# Designing a minibinder against a GCN5-related N-acetyltransferase

The target was a GCN5-related N-acetyltransferase from Acidobacteriota.

Target sequence: MIGMILETERLILDIWQRADWIELRPIATDVAVMRYITGGVPWSDEKIQSFVNRQIELYGTRGFSRWKLLQKPLHNMIGFCGVGFWRDEMDPEIGWWLARDCWGRGLATEAAIPALRDAFERVRLDRIVSIAMEGNRASLRIMEKLGLTFEDEFESDGFRLLRYAMTREQYVAGRPPAGS

Starting binder: MSEFQALIERVDRASLDEFIELYGELARIARRQGDQLSGEEREQFKAVQKRKRAYARRVQERQEAARRRQ

Predicted starting complex, target first:
Amino acid sequence: MIGMILETERLILDIWQRADWIELRPIATDVAVMRYITGGVPWSDEKIQSFVNRQIELYGTRGFSRWKLLQKPLHNMIGFCGVGFWRDEMDPEIGWWLARDCWGRGLATEAAIPALRDAFERVRLDRIVSIAMEGNRASLRIMEKLGLTFEDEFESDGFRLLRYAMTREQYVAGRPPAGS
Amino acid sequence: MSEFQALIERVDRASLDEFIELYGELARIARRQGDQLSGEEREQFKAVQKRKRAYARRVQERQEAARRRQ
Repeated sequence: MIGMILETERLILDIWQRADWIELRPIATDVAVMRYITGGVPWSDEKIQSFVNRQIELYGTRGFSRWKLLQKPLHNMIGFCGVGFWRDEMDPEIGWWLARDCWGRGLATEAAIPALRDAFERVRLDRIVSIAMEGNRASLRIMEKLGLTFEDEFESDGFRLLRYAMTREQYVAGRPPAGS
Repeated sequence: MSEFQALIERVDRASLDEFIELYGELARIARRQGDQLSGEEREQFKAVQKRKRAYARRVQERQEAARRRQ
């Protein structure tokens, strides 16, 4: 199967292949990237491989995943963006990781908009959440830009987490007309 | 000799594990300056990307074989 799920000005969002874990490795082991995910603890090779395999399985069974992000024009991997499940959460969760040297360039928002659109319009999910540590202001700001609204907070592994949410009805009501 | 060219030269002689580390350094240049690479440098990077996929598969197969022996 030739994959290219979504394309933006600077990015390609695509399905995973097993070998892709090695390109995610430098991102998943960067302490700065992991600060708001594990408290700075890098993932092991096994964890990275498991993550990739889970995205492949999720796409095969549900038609969505946290898509790998490739940067134009070289198609080098810079992270991921899309929908999966966070631990025991029953609702699908949208999230994103970018390599540190890609931060501050609007790339996460550029990826998340079409990923969210795809999840509501093609996949037709009824409700999507996004979860981040309280101190992760950059991610929380992106959630707000996407139109998600704060729902509640909870603790997990000693971290205070905020949950934002959006229903498909809210998504449809808030979308600008085509071509705006 | 540029940092990019020095890395390309080292990649050609790298062991499996060294290749992965050197590829990480090349990928950082691509993320920061990929649109500034010459046409020749872009072709060199693409060739390394193709090799990296083969190396990644071999690393995973080696790790899986080791897990099966346990």

Every structure and binding outcome here was predicted by computer, and none was measured.

## Along the binder's second helix

The first design made the change I20V, shortening a side chain that rested against target I22. It was predicted to bind about as tightly as the parent sequence, meaning the best design so far. Valine still reached target I22 and also touched R25, so either branched hydrophobic residue apparently fit. I20 stayed.

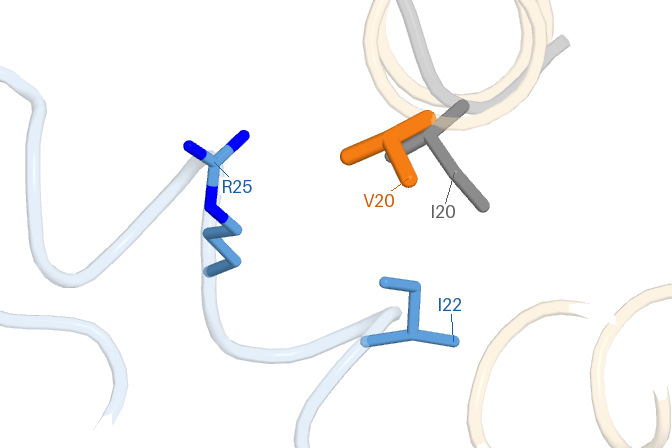
I20V beside target I22 and R25, with the old side chain in gray, the new one in orange and target residues in blue. The close-ups each come from a single predicted structure, whose polar contacts are dashed; the discussion ignores those that don't recur across predictions.

R32Q replaced an arginine that formed a salt bridge with target D101. This left modelled binding essentially as it was. Glutamine hydrogen-bonded to the same aspartate, suggesting that a neutral polar partner could stand in for the charge. R32 was retained.

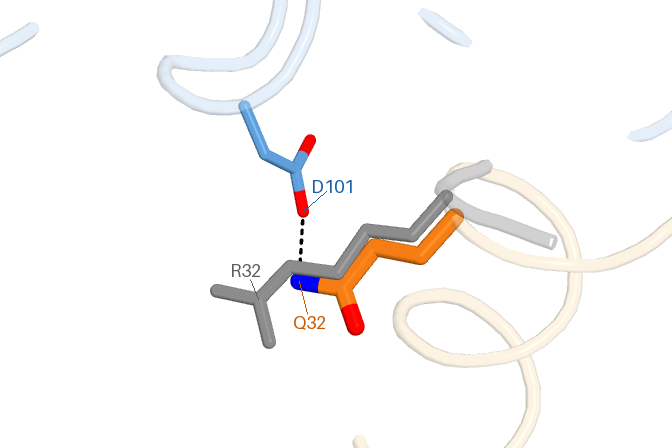
R32Q with target D101.

## The third helix and its neighbors

F45Y/V59Y changed a phenylalanine lying against target L74 and N76, and a valine touching target W21. The pair seemed to help predicted binding and became the parent sequence. Y45 kept the phenylalanine's contacts, while Y59 packed on target W21 and added a hydrogen bond to D45. Elsewhere, binder E21 gained a salt bridge to target R25, and binder R32 lost its bridge. Y59's new bond was a plausible source of the gain, but neither change was tested alone.

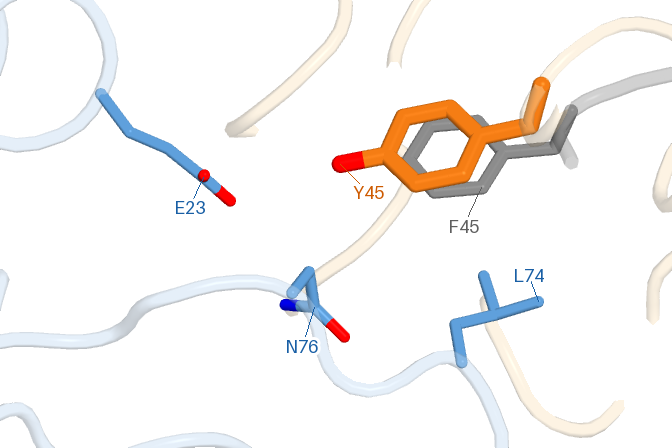
F45Y with target E23, L74 and N76.

Q60E put a negative charge on a position that had no consistent target contact in the new parent sequence. The computed interaction gained strength, and the change was carried forward. Glutamate accepted a hydrogen bond from target W21, whose ring NH suits a carboxylate. The nearby positive charge of target R18 may also have helped.

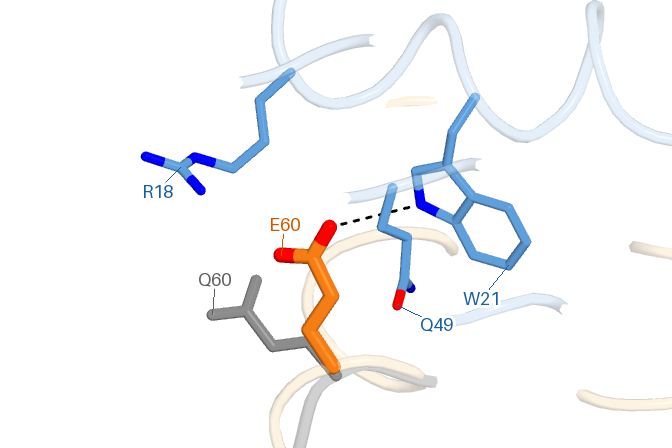
Q60E with target R18, W21 and Q49.

E21D/Y59I shortened a glutamate that now only grazed target R25, and replaced the tyrosine contacting target W21 and D45. The model rated this design as likely looser than the parent sequence, and it was dropped. D21 formed a salt bridge with target R25, and I59 still touched W21 but could not hydrogen-bond to D45. That missing bond may have outweighed the bridge, although the two effects could not be separated.

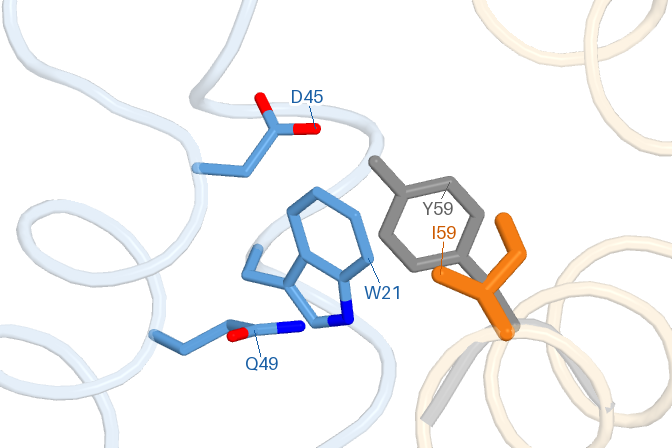
Y59I with target W21, D45 and Q49.

K52R changed a lysine that packed against target A19, I22 and E23 and made salt bridges to D20 and E23. It weakened predicted binding, so lysine stayed. Arginine kept the bridges but lost the packing on target A19 and I22, and came close to the positively charged target K68. Its broader head probably fit less well and introduced some repulsion.

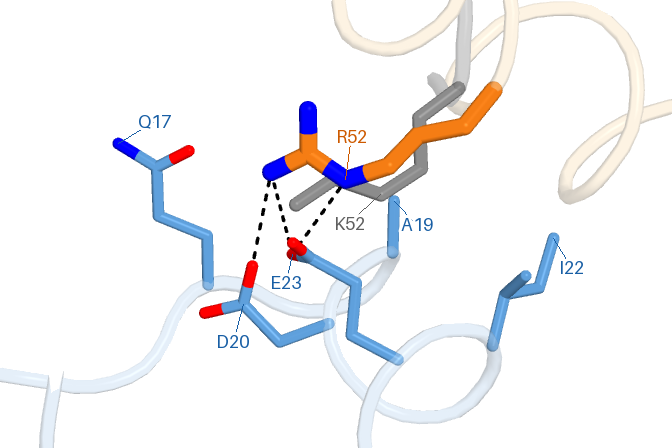
K52R with target Q17, A19, D20, I22 and E23.

Y59L/E60Y replaced the residues hydrogen-bonded to target D45 and W21, respectively. This seemed to hurt modelled binding badly, and the design was set aside. L59 kept only the packing on target W21, and Y60 found no stable partner. Binder R31 also lost contact with target C102, and binder Q63 its hydrogen bond to target E46. The loss of polar pairings was a likely cause, though neither change could be blamed individually.

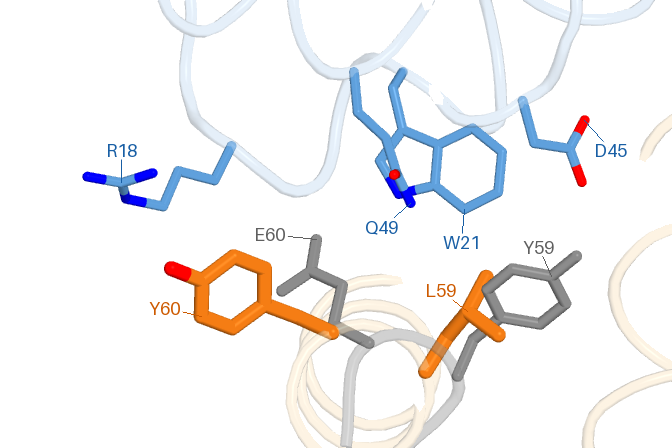
Y59L/E60Y with target R18, W21, D45 and Q49.

## Around target L74 and N76

Y45I removed the ring that lay against target L74 and N76. The predicted interaction kept about the strength of the parent sequence. Isoleucine only brushed target L74, which suggested that the ring's packing contributed little. Y45 remained.

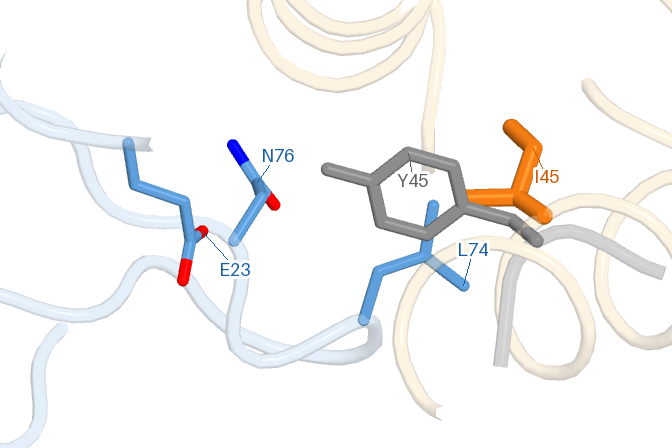
Y45I with target E23, L74 and N76.

A30Q/R32I enlarged an alanine touching target N76 and replaced the arginine again paired with target D101. The design was predicted to be far looser than the parent sequence and was discarded. Q30 packed on target L74 and N76 and hydrogen-bonded to the latter, while I32 pressed on D101 with no salt bridge. Unlike the glutamine tried earlier at position 32, isoleucine offered that carboxylate no polar partner. This could explain the drop, but a cost from Q30 could not be excluded.

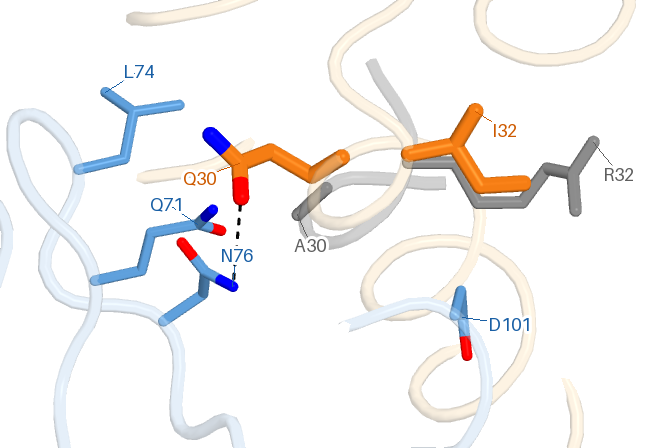
A30Q/R32I with target Q71, L74, N76 and D101.

L37M altered a binder loop residue that made only glancing contact with target L74. The change weakened computed binding and was not kept. Methionine packed more fully on that leucine, and binder R53 gained a hydrogen bond to target Q17, so the contacts did not explain the decline.

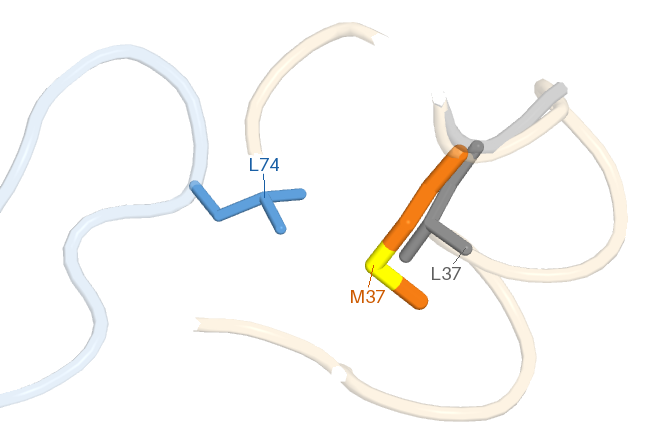
L37M with target L74.

K46Y replaced a third-helix lysine that had no lasting contact with the target. It seemed to help predicted binding and joined the parent sequence. The tyrosine packed on target L74 and hydrogen-bonded to its backbone, while binder Y45 lost touch with target N76. Tyrosine probably suited this loop because its ring could cover the leucine while its hydroxyl reached the main chain.

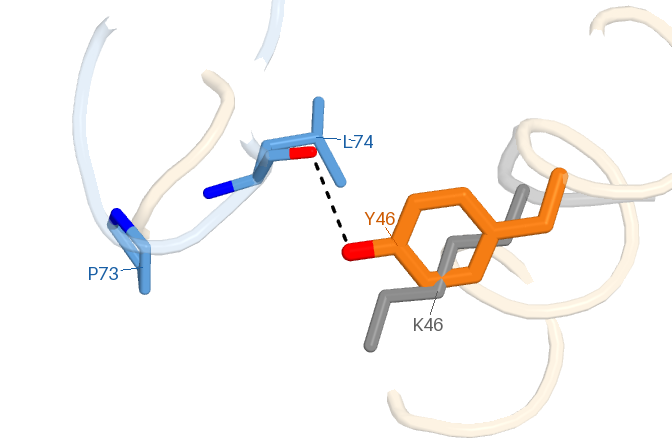
K46Y with target P73 and L74.

## Where the second and third helices face the target

Y23F removed the hydroxyl from a tyrosine resting on target I22 and E23. The modelled interaction held roughly the strength of the parent sequence. Phenylalanine made the same packing contacts, so the hydroxyl appeared dispensable. Y23 was left in place.

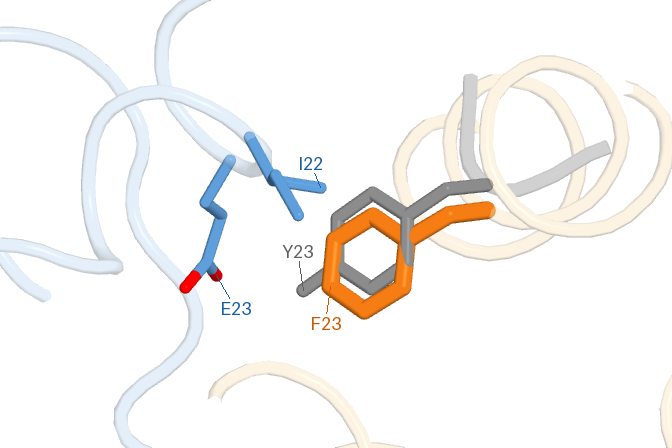
Y23F with target I22 and E23.

A30I put a bulkier residue in place of the alanine against target N76. Predicted binding was about on par with the parent sequence, which kept A30. Isoleucine reached target L74 as well as N76, but binder D35 lost contact with target P73, L37 lost its packing on target L74, and Y46 lost its backbone hydrogen bond. The added bulk may simply have traded one set of contacts for another.

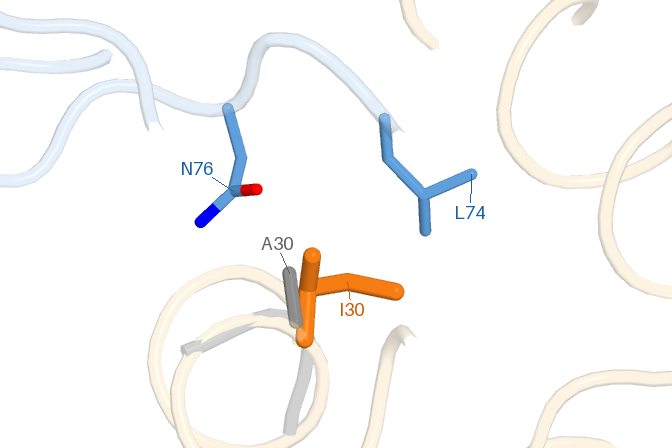
A30I with target L74 and N76.

R31K changed an arginine that packed on target I78, A99 and C102 and formed a salt bridge with D101. It sharply weakened predicted binding and was rejected. The model could no longer place the binder with confidence, so there were no reliable new contacts to read. Because lysine kept the charge, the site probably depended on arginine's reach and its flat, hydrogen-bonding guanidinium group.

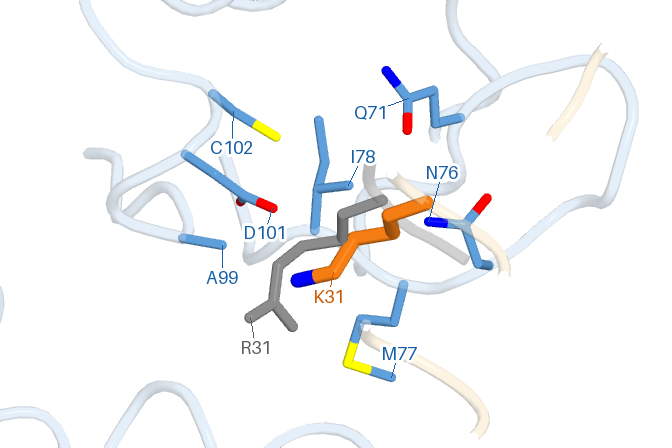
R31K with target Q71, N76, M77, I78, A99, D101 and C102.

Y45P replaced the tyrosine lying on target L74 with proline. This seemed to do severe harm to computed binding, and it was not adopted. No dependable bound arrangement emerged. Since isoleucine had been tolerated here, the likely problem was the backbone: proline lacks the amide hydrogen that a helix needs and can kink it.

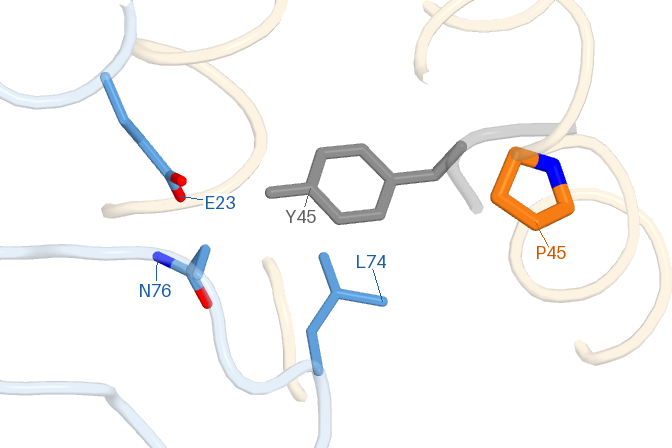
Y45P, laid onto the earlier design's pose, with target E23, L74 and N76.

## The interface as a whole

The best design carried F45Y/K46Y/V59Y/Q60E. It was predicted to bind far better than the starting binder, with a confidently modelled interface in which binder E60 also formed a salt bridge to target R18.

Final binder: MSEFQALIERVDRASLDEFIELYGELARIARRQGDQLSGEEREQYYAVQKRKRAYARRYEERQEAARRRQ

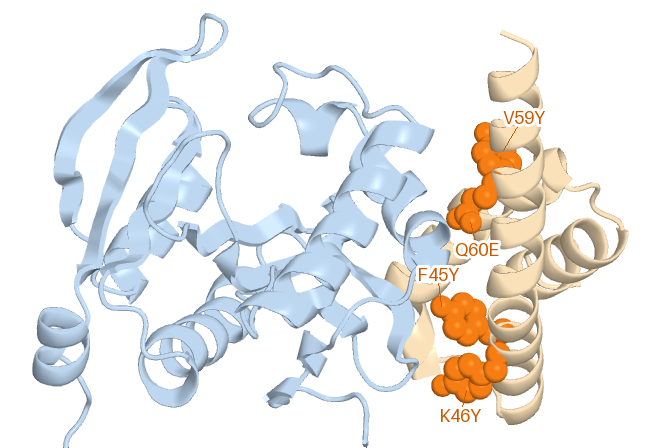
The final complex, with the target in pale blue, the binder in pale orange and side chains that differ from the start as orange spheres.

For this target, the predictions favored arginine at binder position 31, packed against target I78, A99 and C102 and paired with D101. Next door, position 32 accepted arginine or glutamine as a polar partner for the same aspartate. At position 52, lysine was preferred, bridging to target D20 and E23 while lying along A19 and I22.

The predictions also favored side chains that combined packing with a hydrogen bond: tyrosine at binder position 46 for target L74, and, on evidence from paired changes only, tyrosine at 59 for target W21 and D45. Position 60 did best with glutamate, facing target W21 and R18. Binder positions 20, 23, 30 and 45 were more forgiving and accepted other hydrophobic residues.

The changes to avoid, by these predictions, were lysine at 31, arginine at 52, methionine at 37 and proline at 45. Designs that stripped the polar partners from target D45, W21 or D101 also fared worse, though always with more than one change at once. A matching charge or an extra contact was not enough by itself to make a design better.